# Fitting a helical minibinder to a hydrophobic patch on a bacterial polyketide cyclase family protein

A surface of leucine, phenylalanine, proline and cysteine offers few side-chain hydrogen bonds to steer a partner into place. A binder has to recognize it largely by shape, with help from exposed backbone and two lysines at the edge. That was the problem posed by this target, a bacterial protein of the polyketide cyclase/dehydrase and lipid transport family.

Target sequence: MLIIKHTLETTATPTQIWQVWQDVENWNSWDHGTEFSRLDGPFQTGTSGCLKPIEGPLLKTLLTHVEPFKMFVQEAKLFLARAVMTHSMTQIAGKTQITFQTEIRGPLAFLFACLLGHSIKKKIPIEMEEMLKKAKTLE

Starting minibinder, 81 residues: SPEERIAKLLANEEVRPKLAKMHAIDNKIEAVDAKLAADDVSEEDRKKLEKEKAALEKEFDKEDEEFQKLKKRVFAEIRAQ

A model of the two together, with the target as the first chain:
């Protein structure tokens, strides 16, 4: 089982960050490892979708938990495995603390942890910085 | 290397059919989930589909338990080489 987690503080507001998170079709503007991403419905718990990484096959996704202005969890289906991606924010002393976490579960989790783990660990801090840059440009 | 050990595991003649069986069950679960997501599922059909899904999940878990044991044995054999 693999768990990769990274936390940053930001002056971006929960409203700015949430606007970026819910705008799934434009995730590729800050997540440069993603070719495109799409939802089959509104940004809420239970909505399915898809995500095409630049390197790899199209992945079916599911929003398993959405708590507006606080967090969301997206699962991406792999071969006999799932990537569980958690995005959360909390307010501390007038600043926002953002955490991205990726966990790989399932019978072949060990395989994907081996193949993807180093890349995910390197990319998460970069993706968070780019996401926050975009968030700060919003009203 | 970890990549070499994974390749040897995936080439193993006992592992491949186990993974194929698990994949087939996983596909059946996905098909049931697609039916459950339809807009016009009756309450009767929902109960039947949920029961079918539960049985498939139980079958999958059993196969996964066997796979985990097999994985441990095969990795031990690879390490001994």
């Amino acid at each position: 089982m693999l768990i990769i987690k990274h936390t940053l503080e930001t002056t971006a507001t929960p409203t700015q960050i949430w606007q970026v998170w819910q705008d799934v079709e434009n995730w590729n503007s800050w997540d440069h490892g993603t070719e495109f991403s799409r939802l089959d419905g509104p940004f809420q718990t239970g909505t399915s979708g898809c995500l095409k990484p630049i390197e790899g096959p199209l992945l079916k996704t599911l929003l398993t938990h959405v708590e507006p202005f606080k967090m969301f969890v997206q699962e991406a289906k792999l071969f006999l495995a799932r990537a569980v991606m958690t995005h959360s924010m909390t307010q501390i002393a007038g600043k926002t603390q953002i955490t991205f976490q990726t966990e790989i579960r399932g019978p072949l989790a060990f395989l994907f942890a081996c193949l993807l783990g180093h890349s995910i660990k390197k990319k998460i801090p970069i993706e968070m910085e780019e996401m926050l840059k975009k968030a700060k440009t919003l009203e | 290397s970890p990549e070499e050990r994974i390749a040897k595991l995936l080439a193993n003649e006992e592992v491949r059919p186990k993974l194929a069986k698990m994949h087939a069950i996983d596909n059946k679960i996905e098909a049931v989930d697609a039916k459950l997501a339809a807009d016009d599922v009756s309450e009767e059909d929902r109960k039947k589909l949920e029961k079918e899904k539960a049985a498939l999940e139980k079958e999958f878990d059993k196969e996964d338990e066997e796979f985990q044991k097999l994985k441990k044995r095969v990795f031990a054999e690879i390490r001994a080489q």

All structures and outcomes described here were predicted by computation, and none was measured in the laboratory.

Initially, binder helix 1 lay against target F110, L111 and C114. Helix 2 covered target loop residues F79, L80, P107 and L108 and formed salt bridges with target K60 and K77. Helix 3 mainly met target P107 and F110. Each variant was made from, and compared with, the working design, meaning the best design up to that point.

## 1. F67I/F75R

With F67I/F75R, predicted binding was much weaker. Binder F67 had spanned target P107, L108 and F110, while binder F75 also touched F110. The variant could not be placed reliably, so its contacts were unknown. Shrinking one aromatic side chain and replacing another with a charge probably spoiled the hydrophobic fit.

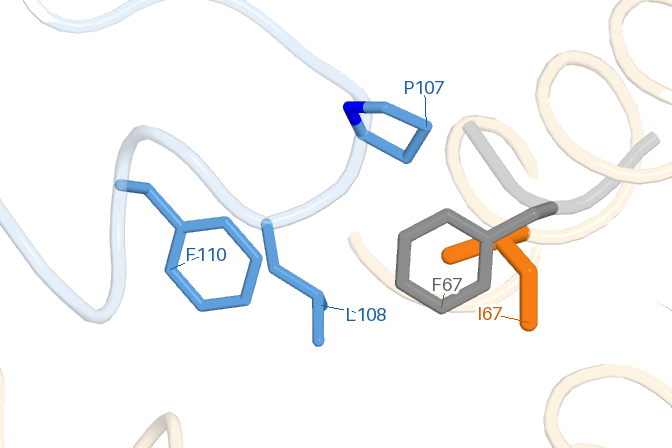
F67I overlaid on the earlier pose, with the old side chain gray, the new one orange, and target P107, L108 and F110 blue. In every panel, a dashed line is a polar contact in that particular model; the text counts only contacts that most of the models share.

## 2. F60Y/F67L

The F60Y/F67L variant ranked far lower and had no dependable pose. Binder F60 had rested against target L80 and P107, where an added hydroxyl might lack a partner. Leucine at 67 kept the hydrophobic character but gave up the broad ring. Either replacement could have been responsible.

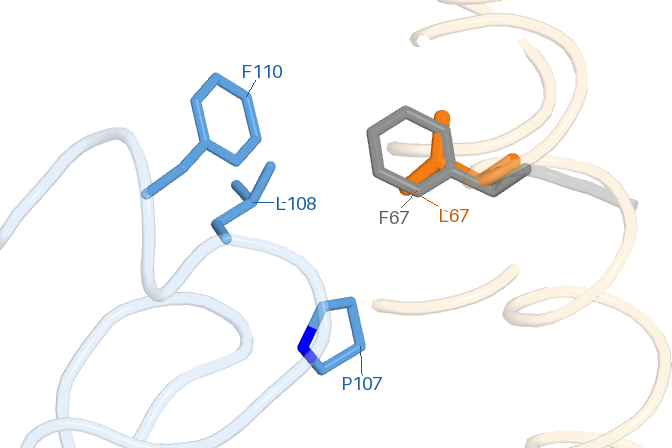
F67L superimposed on the earlier pose beside target P107, L108 and F110.

## 3. M22L/K71R

The modelled interaction got stronger with M22L/K71R, which became the working design. Both positions kept their partners: binder L22 met target L80 and P107, and binder R71 lay against target F110. Binder Q68 gained a hydrogen bond to the target P107 backbone, while binder L10, L19 and F75 lost contact with target L111, L80 and F110, respectively. Leucine may have filled the same space with less flexibility than methionine, though this pair could not settle the credit.

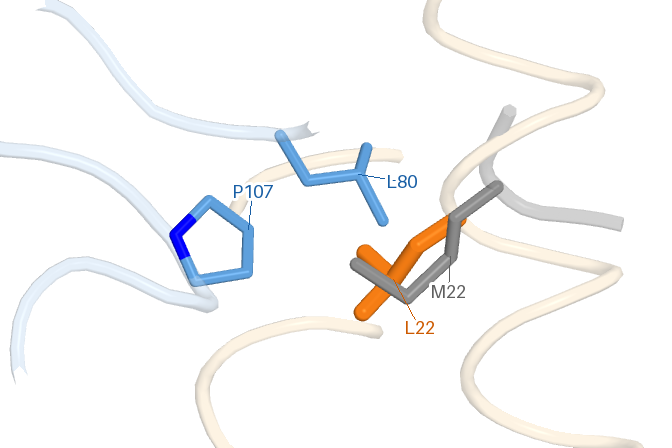
M22L next to target L80 and P107.

## 4. D26W/D64Y

D26W/D64Y was predicted to bind far more weakly. Binder D26 had formed a salt bridge with target K77 and touched L80, and binder D64 had met target P107. The pose now shifted: W26 lay against target A81, R82 and R105 through P107, while Y64 reached target M1 and hydrogen-bonded to the F110 backbone. New contacts, including a salt bridge from binder D33 to target R82, apparently did not compensate for those lost at target K77, F79 and L80.

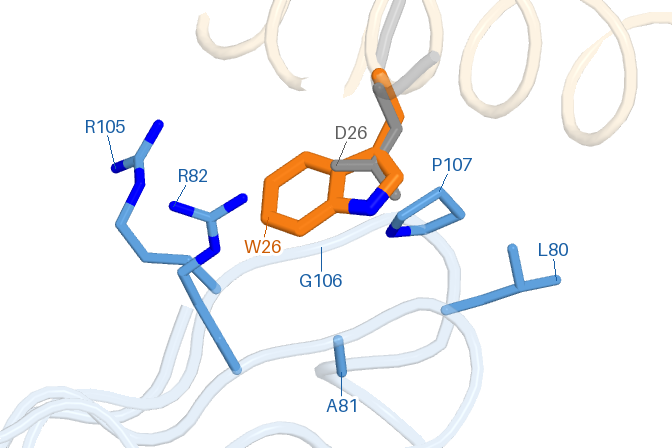
D26W with the old binder overlaid on the new pose, near target L80, A81, R82 and R105 through P107.

## 5. E50K/R71K

E50K/R71K left predicted binding about the same and was not carried forward. Binder position 50 had no lasting target contact, and K71 met target F110 as arginine had. The binder regained some contacts with target F110 and C114, but lost its Q68 hydrogen bond and the contact from F67 to target L108. The tolerated return to lysine suggested that M22L had supplied most of the earlier gain.

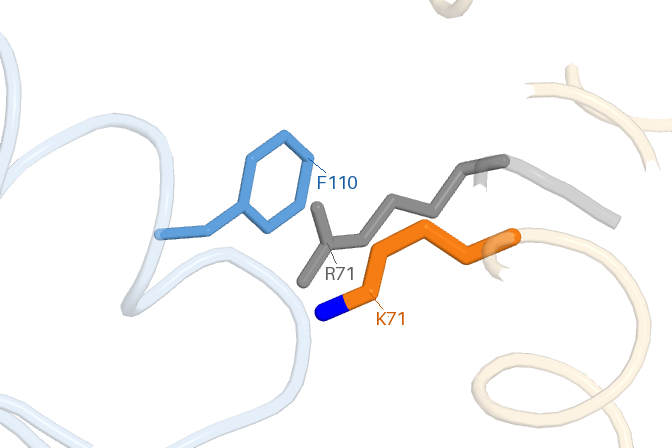
R71K alongside target F110.

## 6. L22V

The predicted effect of L22V was strongly negative. Leucine had bridged target L80 and P107, whereas valine reached only P107, and binder F67 lost its own contact with that proline. Binder H23 gained target L80 and binder E30 paired with target K77, but the shorter, β-branched side chain seemed to fit poorly between the two loops.

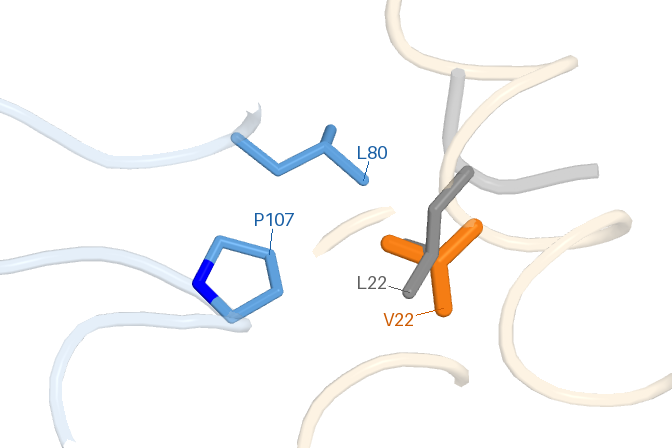
L22V with target L80 and P107.

## 7. A38K/D64E

A38K/D64E ranked lower. Binder loop position 38 made no persistent target contact in either form. The longer E64 touched target G106 as well as P107, and binder Q68 hydrogen-bonded to the G106 backbone, but binder F67 lost target L108. The extra methylene may have disturbed neighbouring packing, although an effect of A38K could not be excluded.

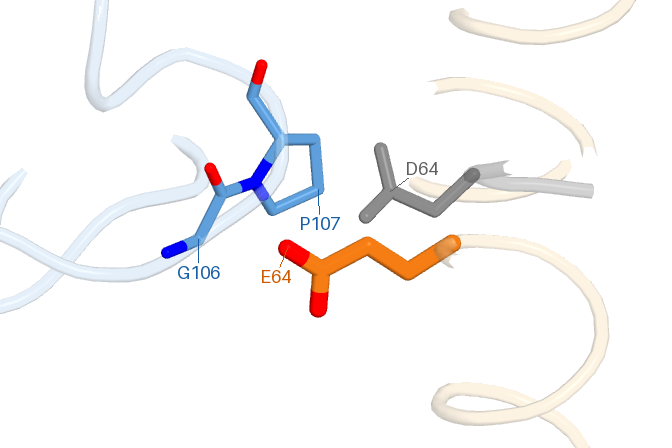
D64E beside target G106 and P107.

## 8. L22A

Predicted binding was weaker with L22A. Alanine only grazed target L80 and P107, both of which leucine had covered. Binder L19 and H23 picked up target L80, but binder F67 lost target L108 and F110, and binder I6 lost target L111. Alanine cost less than valine had, so size alone was not the explanation; its greater compatibility with a helix may have softened the loss.

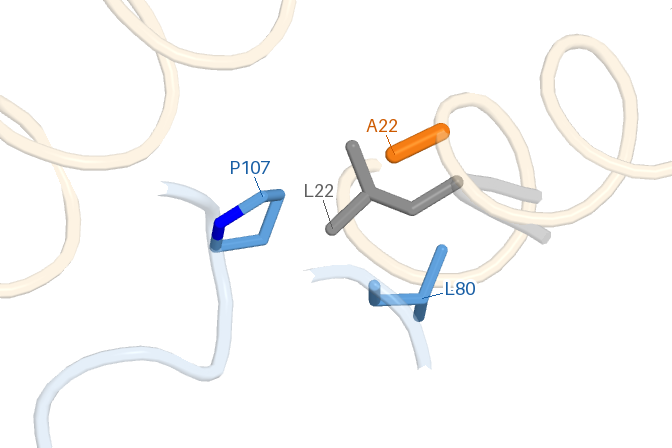
L22A facing target L80 and P107.

## 9. E30W/D64L

E30W/D64L made the modelled interaction much weaker. Binder E30 had been just within reach of target K60 and K77, and binder D64 had adjoined target P107. No trustworthy pose emerged for the variant. Trading both acids for hydrophobic groups plausibly removed attraction to the lysines and crowded the proline.

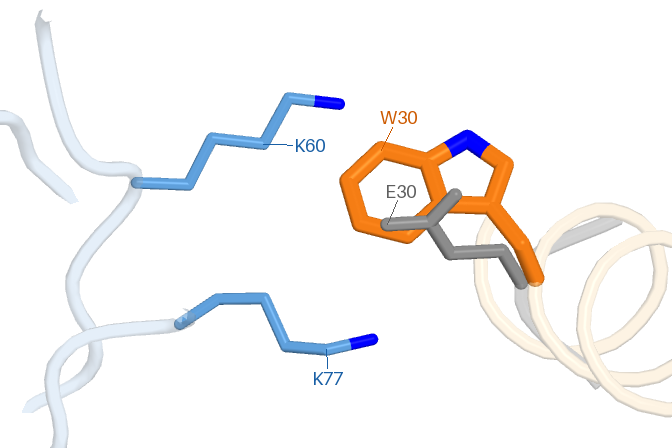
E30W placed on the earlier pose near target K60 and K77.

## 10. E66K

E66K ranked about level with the working design and was not kept. Neither side chain engaged the target steadily, which probably explained why this helix 3 position tolerated a charge reversal.

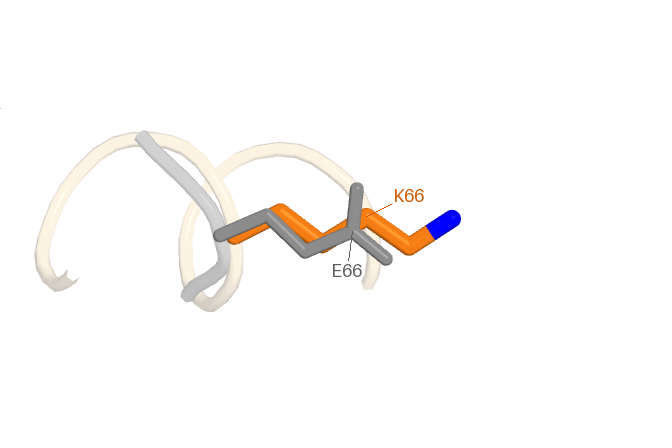
E66K, with no target residue near enough to be drawn.

## 11. D64F

On its own, D64F gave much weaker predicted binding. Aspartate had sat against target P107, while the phenylalanine variant had no reliable placement. Aromatic rings often stack well on proline, but this position appeared to need something small or polar.

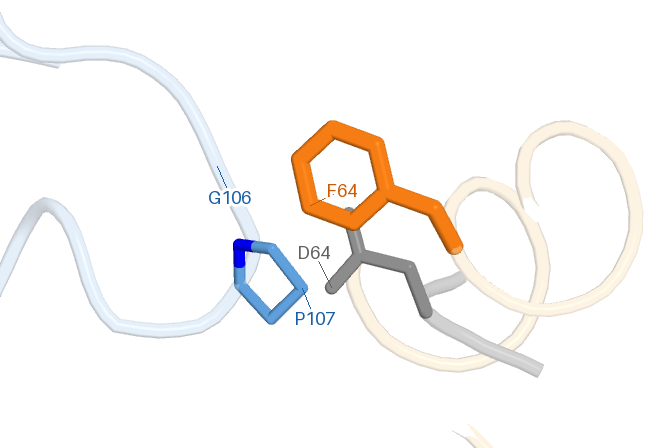
D64F by target G106 and P107.

## 12. L9I/E30Y

For L9I/E30Y, the predicted effect was negative. Binder I9 retained leucine's contact with target F110, and binder Y30 hydrogen-bonded to target K60, which glutamate had only brushed. The contacts did not explain the decline. Losing a negative charge near the lysines and adding β-branching to helix 1 were both possible causes.

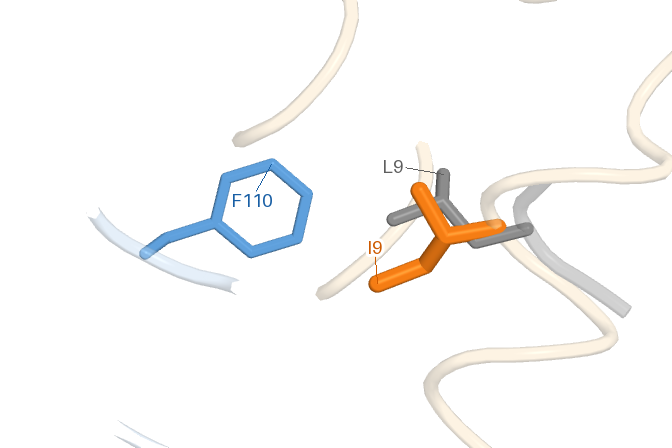
L9I against target F110.

## 13. D64Y

The D64Y variant was predicted to bind much more weakly. The aspartate contact with target P107 gave way to an uncertain pose, as it had with phenylalanine. A hydroxyl therefore did not rescue the ring, and this replacement alone could have accounted for the loss in variant 4.

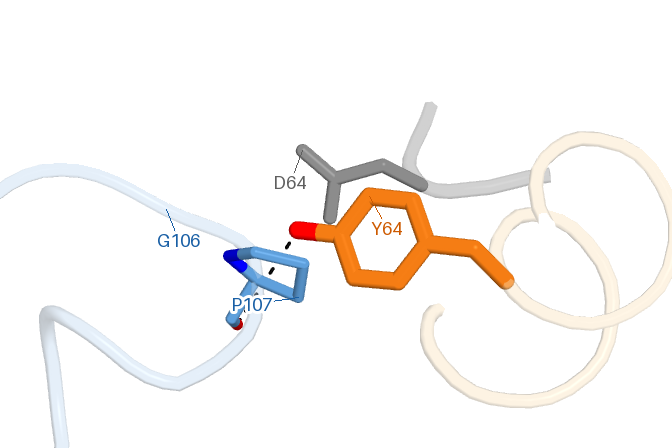
D64Y near target G106 and P107.

## 14. E65A

E65A made essentially no difference to the modelled interaction, and the working design stood. Although next to binder D64, position 65 had no sustained target contact as glutamate or alanine, consistent with the turn of the helix pointing it elsewhere.

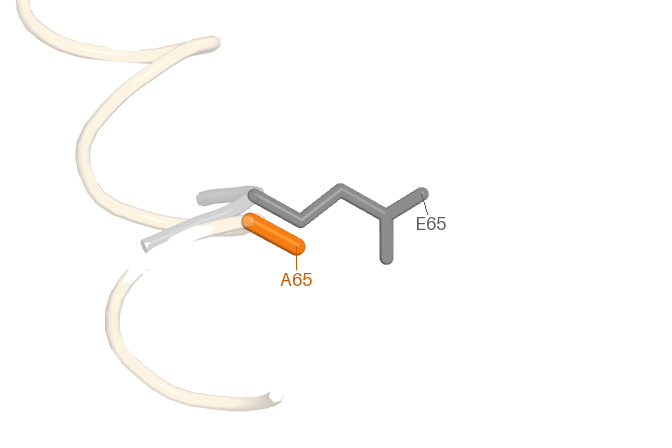
E65A, without any target residue close enough to show.

## 15. I6Y

With I6Y, the binder was predicted to bind more tightly, and this variant became the working design. Binder I6 had been touching only target L111, whereas tyrosine reached F110, L111 and C114. The larger ring probably covered this hydrophobic face of the target helix more completely.

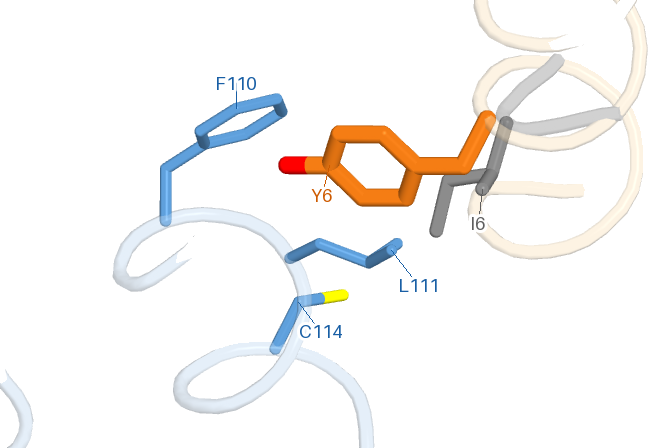
I6Y with target F110, L111 and C114.

## 16. N12R/H23S

N12R/H23S ranked far below the new working design. Binder loop position 12 had no stable target contact before or after, and binder S23 still touched target F79, so the contacts offered no clear explanation. Serine may have covered less of the phenyl ring than histidine, or arginine may have disturbed the binder's loop.

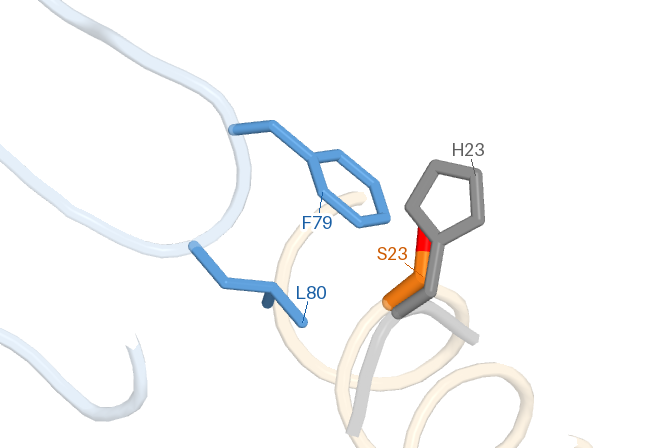
H23S beside target F79 and L80.

## 17. D64I/F67V

The modelled interaction got much weaker with D64I/F67V. Both original residues had met target P107, and F67 had also reached target L108 and F110. The variant's placement was too uncertain to interpret. Losing the aspartate and the ring, while putting two β-branched residues into helix 3, probably undermined the fit around the proline.

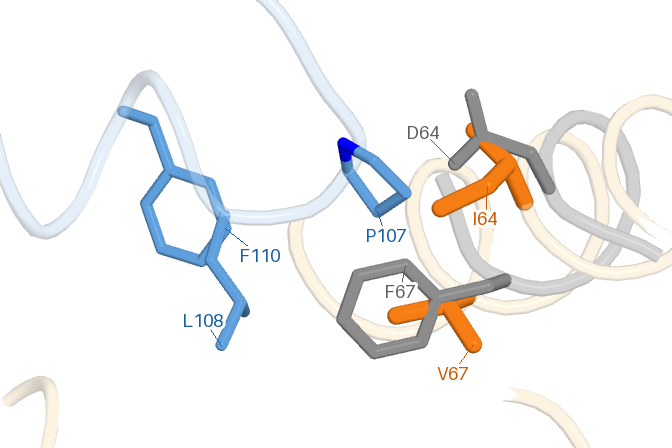
D64I and F67V overlaid on the earlier pose with target P107, L108 and F110.

## 18. K58A

Predicted binding was practically unchanged by K58A, which was not retained. Neither lysine nor alanine at this helix 3 position held a target contact, so there was presumably little to lose.

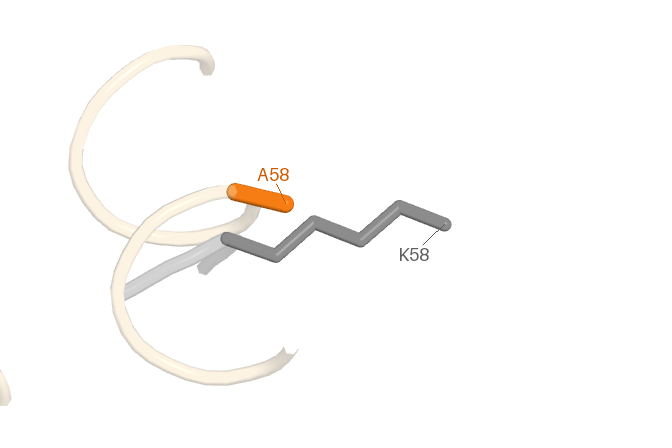
K58A, with no target residue within drawing range.

## The final design and what the target favored

The best design was variant 15, carrying I6Y/M22L/K71R. Its predicted binding was much stronger than that of the starting design, and its interface was modelled with confidence.

Final sequence: SPEERYAKLLANEEVRPKLAKLHAIDNKIEAVDAKLAADDVSEEDRKKLEKEKAALEKEFDKEDEEFQKLRKRVFAEIRAQ

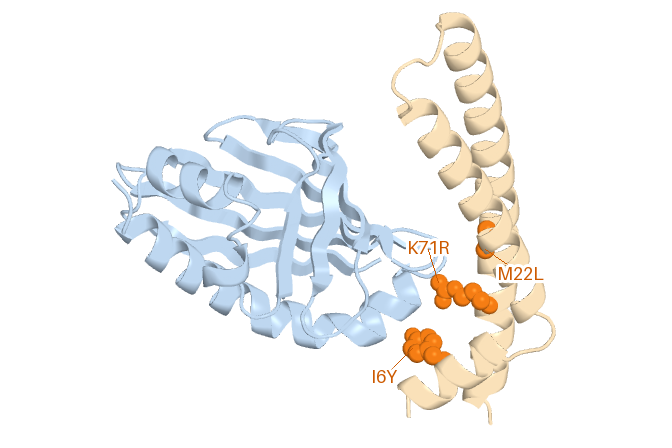
The final complex, with the target pale blue, the binder pale orange, and side chains that differ from the start as orange spheres.

The predictions favored a closely fitted hydrophobic core. On the binder, that meant leucine at 22 and phenylalanine at 60 against target L80 and P107, phenylalanine at 67 across target P107, L108 and F110, and tyrosine at 6 over the target helix. Binder L9, L19 and H23 completed the cover, with arginine or lysine at 71. The evidence was clearest at 6 and 22, since F60, F67 and H23 were replaced only alongside other residues.

Around that core, the favored design kept binder D26 and E30 opposite target K77 and K60, binder Q68 hydrogen-bonded to the target P107 backbone, and a compact aspartate at 64. The predictions argued against aromatic residues at 64 and against valine or alanine at 22. Less directly, they disfavored other replacements at 64, loss of the ring at 67, and removal of the acids facing the lysines. Replacements at binder positions 50, 58, 65 and 66, which lacked steady target contacts, made little predicted difference.